Side-chain substitutions in a nanobody designed against a DUF4936 protein

The target was a DUF4936 domain-containing protein from Burkholderiales.

Target sequence: MARRLYVYYRVPQALLAATVAAVRQVQTALAAAHPGLQTELLRRPELRDGEVTLMETYAGPLSEAVFAAITQATSALPQPRHSEWFQPLE

Starting nanobody, numbered sequentially along the chain: QVQLQESGGGLVQAGGSLRLSCAASGNTSSILVIGWYRQAPGKEREFVAAIFRNGEIGYADSVKGRFTISRDNAKNTVYLQMNSLKPEDTAVYYCASNFRRYWGQGTQVTVSS

Predicted structure:
Amino acid sequence: MARRLYVYYRVPQALLAATVAAVRQVQTALAAAHPGLQTELLRRPELRDGEVTLMETYAGPLSEAVFAAITQATSALPQPRHSEWFQPLE
Amino acid sequence: QVQLQESGGGLVQAGGSLRLSCAASGNTSSILVIGWYRQAPGKEREFVAAIFRNGEIGYADSVKGRFTISRDNAKNTVYLQMNSLKPEDTAVYYCASNFRRYWGQGTQVTVSS
Repeated sequence: MARRLYVYYRVPQALLAATVAAVRQVQTALAAAHPGLQTELLRRPELRDGEVTLMETYAGPLSEAVFAAITQATSALPQPRHSEWFQPLE
Repeated sequence: QVQLQESGGGLVQAGGSLRLSCAASGNTSSILVIGWYRQAPGKEREFVAAIFRNGEIGYADSVKGRFTISRDNAKNTVYLQMNSLKPEDTAVYYCASNFRRYWGQGTQVTVSS
């Protein structure tokens, strides 16, 4: 039931604030449209070659329809997007 | 889908100026951010400047104070005004939309000493 999707990418430091605002706007809209979907936005503390690694997190009932909605809503966000799926241990 | 076309590159002496243009067509309403990257021979493409739909702008440290990005929404065109050019600015300049998702063909800028 409560699967977790982690999506990460690097963003030039100069674009960080505006990118964070854009991601948060997308995540807020997704959470409002899909009850039970939880979202976070995280970053690595260190820079890498003047870039910041951001991580979008999605948790909850990640049906195929919800995953498709996430994919569509985030299509303009940074590339390449690296995705990893996890589930809680029983 | 988005198509991008750069123009305005060329040869200029150090200290000079150039203005690059990037005309966007296709599904331009899907563009969140559009800007410029550059690639010097033997190096990776590096970020130069970008402008978001909401008007926020970012510049690489190496071009701050010398380059200015701007947008004409009626023409779906983004401009890069490059002043006080240095030989180190010599590169192929690429317009890119939505970070690195869509690219133009590139335009050569050569700054001679």

All structures and outcomes described here were predicted computationally, and none was measured.

In the first round, the binder received G58->V and Y59->L in CDR2, and the predicted effect was much weaker binding. G58 had only grazed the target's helical A14 and L15, and Y59 only A14, yet the variant could not be placed reliably on the target. Valine may have crowded the helix, although the two effects could not be separated.

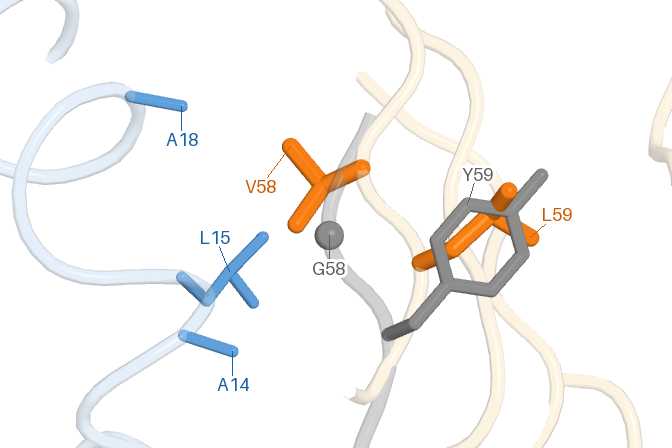
G58->V and Y59->L beside target A14, L15 and A18, with old side chains in gray, new ones in orange and target residues in blue. Each close-up shows one of several predicted models, with close polar atoms joined by dashes; the text counts only contacts that most of the models share.

The CDR3 substitutions R100->K and R101->K presumably made the binder superior to the starting design, and became part of the working design. K100 kept the salt bridge to target E51, while K101 still hydrogen-bonded to the backbone of target S75 and lay against Q79. Lysine preserves the positive charge, but the unchanged contacts did not explain the gain.

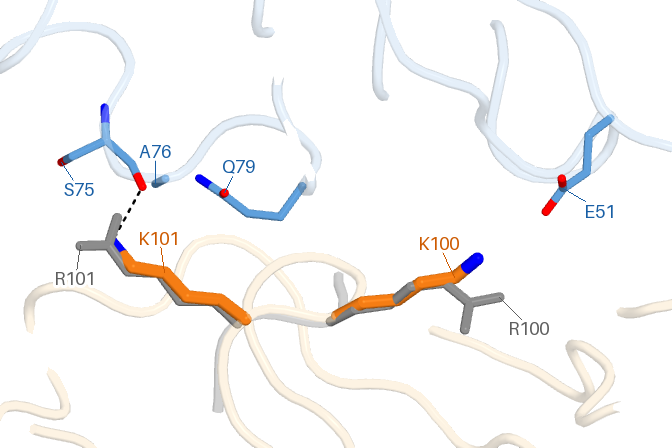
R100->K and R101->K with target E51, S75, A76 and Q79.

Y59->V and K101->Q, when placed in the working design, shifted predicted binding unfavorably and were dropped. V59 skimmed target A14 as tyrosine had, and Q101 retained the contacts with S75 and Q79. The loss of an aromatic ring or of a charge may have mattered, but the contacts implicated neither.

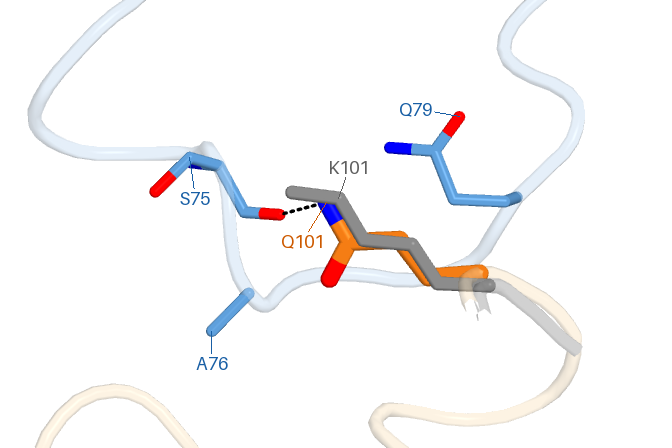
K101->Q with target S75, A76 and Q79.

L32->I in CDR1, together with Y59->K, was predicted to give weaker binding, so neither was kept. Isoleucine rested on target A76 as leucine had, and K59 remained at the fringe of A14. The contacts gave no explanation, although this round and the preceding one had both removed the binder's Y59.

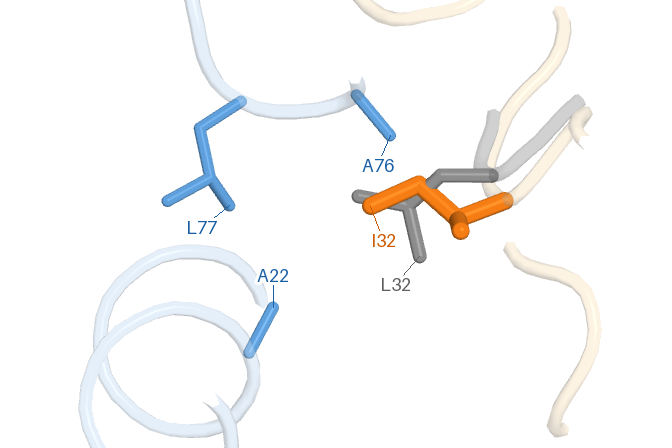
L32->I with target A22, A76 and L77.

F52->H and G58->P, both in CDR2, presumably made the binder far inferior to the working design. F52 had covered target L15, A18 and T19, and no dependable model of the new complex emerged. Histidine is more polar than phenylalanine and proline restricts the backbone, so either could have disturbed the fit to the helix.

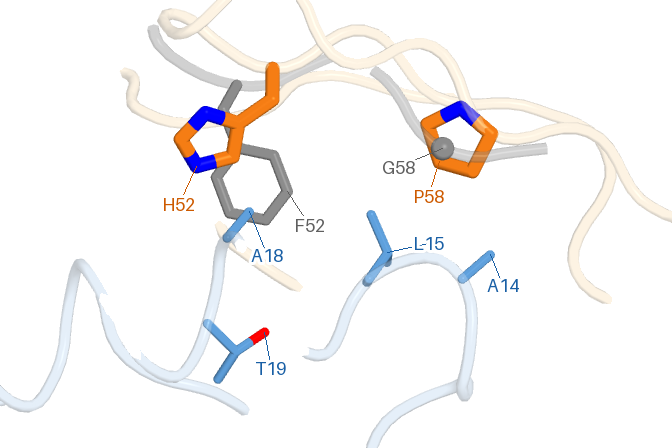
F52->H and G58->P with target A14, L15, A18 and T19.

Introducing F52->W and K101->N shifted predicted binding sharply for the worse, and left the binder's position uncertain. Tryptophan may have been too bulky for the helical patch under F52, or asparagine too short to reach target S75 and Q79.

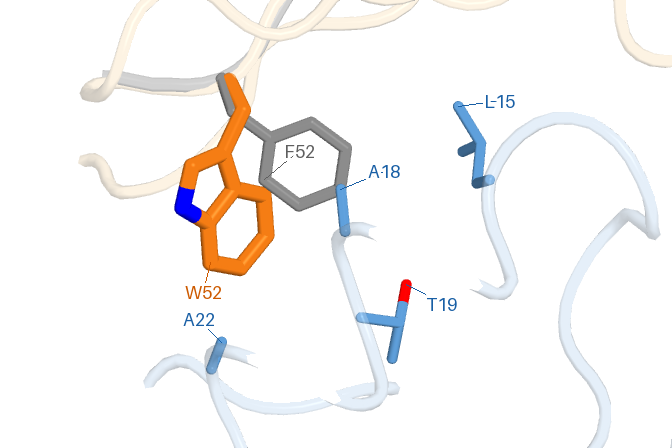
F52->W, laid onto the earlier design's pose, with target L15, A18, T19 and A22.

With I34->T in CDR1 and E56->A in CDR2, the computed effect was stronger binding, and both joined the working design. Neither residue at position 34 made a consistent target contact. E56 had lain against target A18, which alanine hardly reached. Removing a carboxylate from a nonpolar surface could have helped, but an indirect contribution from T34 was also possible.

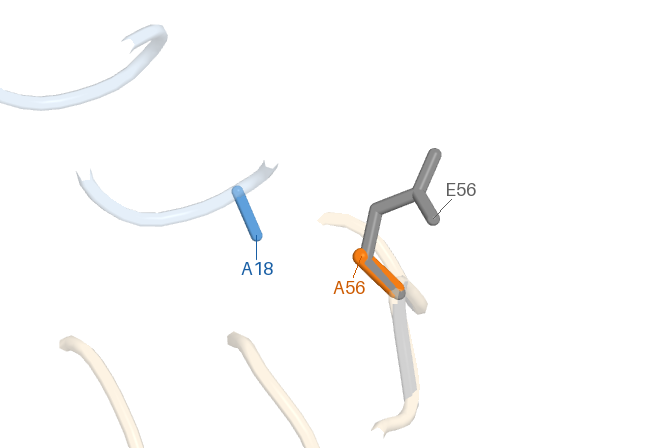
E56->A with target A18.

F99->L alone presumably made the binder far inferior to the working design. This CDR3 phenylalanine had spanned L15 and T19 on the target helix and L77 and P78 on a target loop. Leucine kept only P78 and met V11 instead. Hydrophobicity alone therefore seemed insufficient, and a broad ring was probably needed to join the two surfaces.

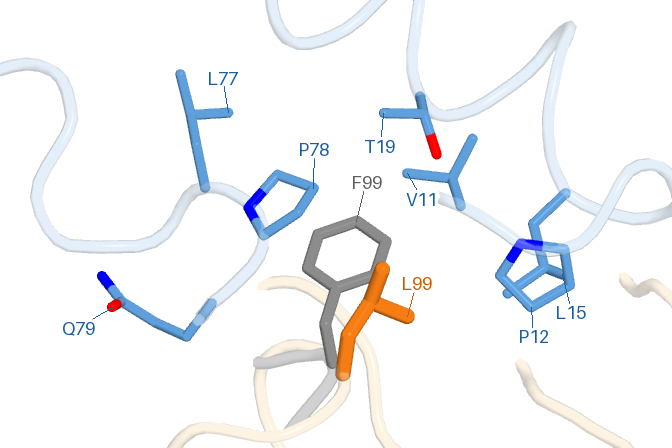
F99->L with target V11, P12, L15, T19, L77, P78 and Q79.

L32->Y and F99->Y, placed together in the working design, shifted predicted binding very unfavorably. Y32 lay against target A76 and L77 and hydrogen-bonded to their backbone. Y99 added a hydrogen bond to T19 and kept L15 and P78, but lost L77. Elsewhere, the binder's F47 gained contact with target A14, while N98 left A76 and K101 lost its bond to S75. The new hydrogen bonds apparently did not compensate for a disturbed fit along the target loop.

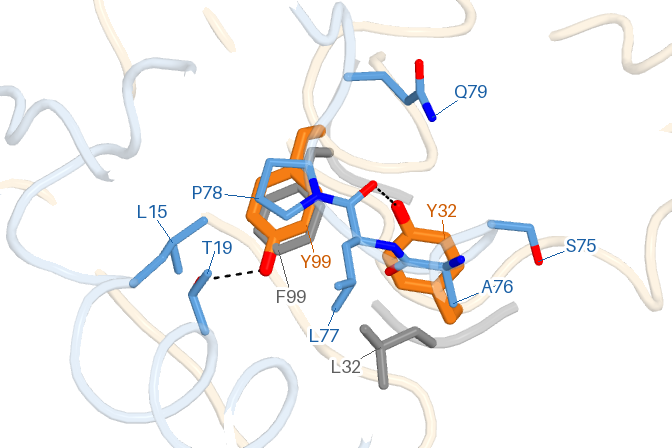
L32->Y and F99->Y with target L15, T19, S75, A76, L77, P78 and Q79.

For N98->D in CDR3, the expected effect was weaker binding. Aspartate sat against target A76 just as asparagine had. Since the two are nearly identical in shape, the cost plausibly came from placing a negative charge beside a nonpolar residue.

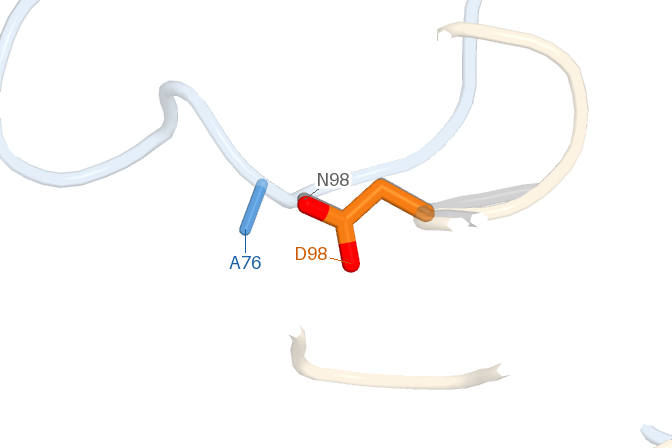
N98->D with target A76.

G58->W presumably left the binder far inferior to the working design, and it yielded no credible arrangement on the target. Valine and proline had accompanied the same result, but here position 58 changed alone. Glycine's slight contact with target A14 and L15 may therefore have concealed a need for empty space, or for its unusual backbone freedom.

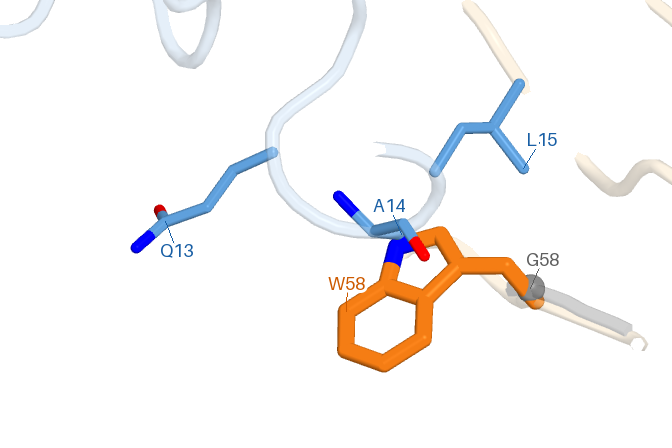
G58->W, laid onto the earlier design's pose, with target Q13, A14 and L15.

Placing L32->S in the working design shifted predicted binding strongly for the worse. Serine exchanged leucine's nonpolar contact with target A76 for a hydrogen bond to its backbone. As in the variant with Y32, a new polar bond came with a poorer outcome, suggesting that a close nonpolar fit mattered more here.

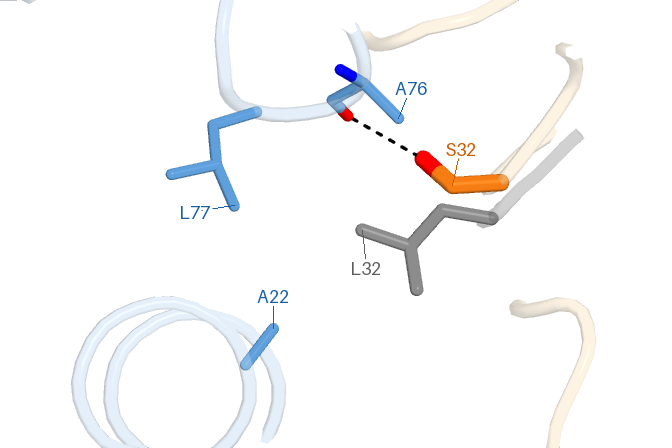
L32->S with target A22, A76 and L77.

The modelled effect of N98->Y with K101->S was a large loss of binding, and no reliable complex was obtained. Both positions had faced the target loop, N98 at A76 and K101 at S75 and Q79. Tyrosine could have crowded that loop, and serine could have fallen short of it.

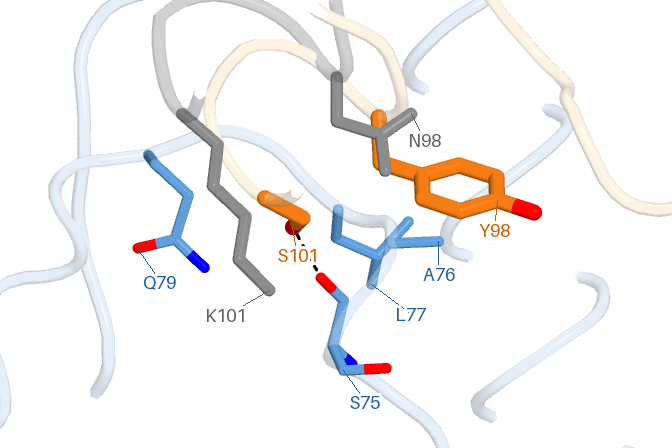
N98->Y and K101->S with target S75, A76, L77 and Q79.

N98->V and F99->L presumably produced a binder far inferior to the working design, with no settled position on the target. L99 had already been costly alone, probably by giving up target L15, T19 and L77, so little could be concluded about valine beside A76.

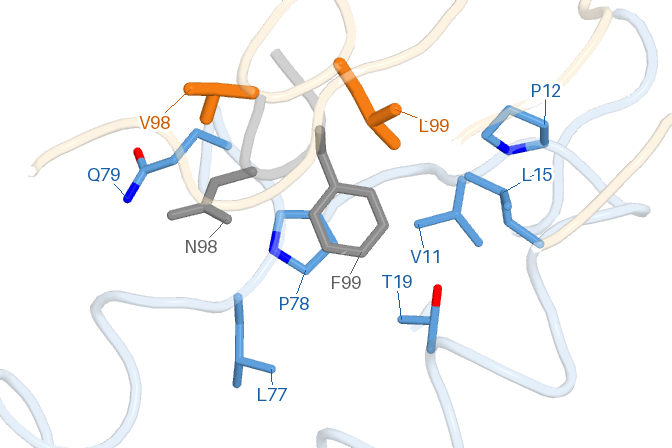
N98->V and F99->L with target V11, P12, L15, T19, L77, P78 and Q79.

F99->Y, placed alone in the working design, shifted predicted binding favorably and was retained. The ring kept its contacts with target L15, T19, L77 and P78, and the added hydroxyl hydrogen-bonded to T19, which probably supplied the gain. The earlier loss with L32->Y and F99->Y could thus be traced to Y32, either by itself or through interference with Y99.

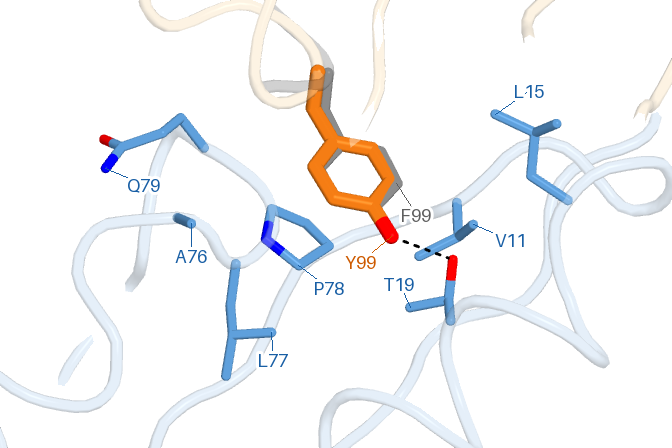
F99->Y with target V11, L15, T19, A76, L77, P78 and Q79.

When F52->W was paired with N98->K, the predicted effect was much weaker binding. F52 had rested on target L15 and A18, and N98 on A76, but the variant could not be positioned with confidence. Tryptophan had now given this result with two different partners, which cast suspicion on its bulk without clearing the lysine.

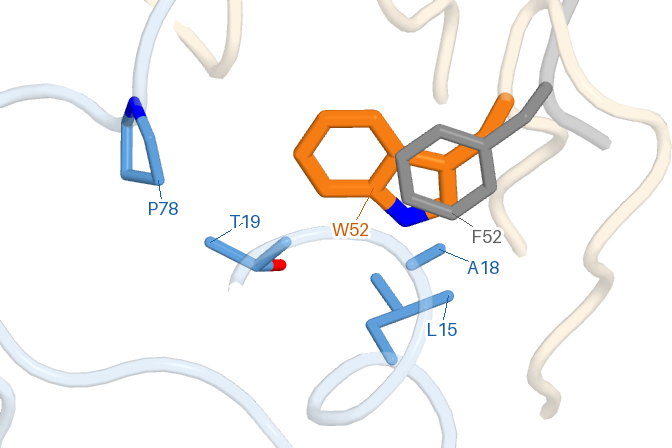
F52->W with target L15, A18, T19 and P78.

F52->G and Y99->F presumably made the binder far inferior to the working design. Glycine lost target L15 and scarcely reached A18, while F99 kept T19, L77 and P78 but lacked both L15 and the hydrogen bond. The binder moved, bringing its V33 onto target A18, A56 onto A17, and F47 from P12 to A14. Because F99 had served in earlier working designs, removal of the ring at position 52 was the likelier cause of the movement.

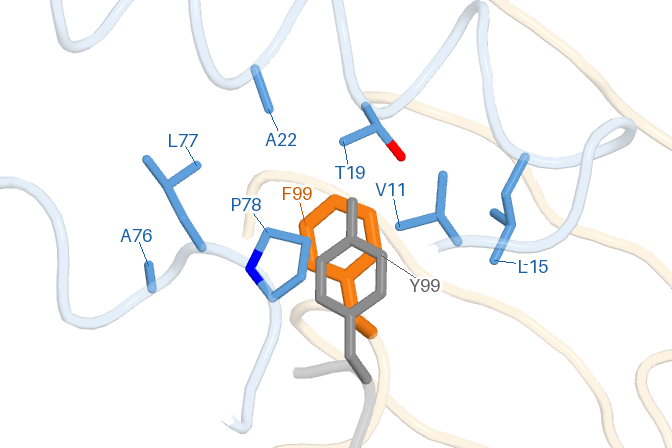
Y99->F with target V11, L15, T19, A22, A76, L77 and P78.

The best design overall carried I34->T, E56->A, F99->Y, R100->K and R101->K. It had a confidently modelled interface and was predicted to bind far better than the starting nanobody.

Final sequence: QVQLQESGGGLVQAGGSLRLSCAASGNTSSILVTGWYRQAPGKEREFVAAIFRNGAIGYADSVKGRFTISRDNAKNTVYLQMNSLKPEDTAVYYCASNYKKYWGQGTQVTVSS

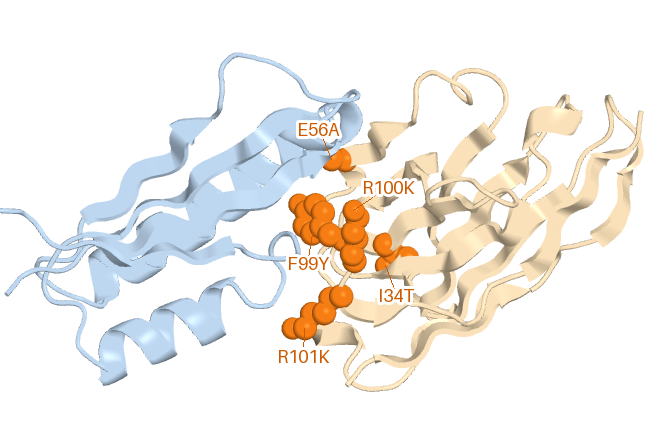
The final complex, with the target in pale blue, the binder in pale orange and side chains that differ from the start as orange spheres.

Taken together, the predictions favored a binder that covered the target helix from L15 to A22 and the loop from S75 to Q79 with closely fitted, mostly nonpolar side chains. Position 99 joined these surfaces and needed an aromatic ring, preferably a tyrosine that also bonded to T19. Target L15 was further enclosed by the binder's F52, A50 and framework F47, although the last two were never varied. Phenylalanine appeared best at position 52, with the caveat that its replacements always came with a second substitution.

Along the loop, the predictions favored leucine at binder position 32, against target A22 and A76, a small neutral asparagine at 98, and lysine at 101, reaching S75 and Q79. The lysines at 100 and 101 were favored only as a pair, as were T34 and A56, and the salt bridge to target E51 was not among the final contacts. The changes to avoid were a side chain at G58, a negative charge at 98, leucine in place of the ring at 99, and hydrogen bonds gained at the expense of nonpolar fit at 32.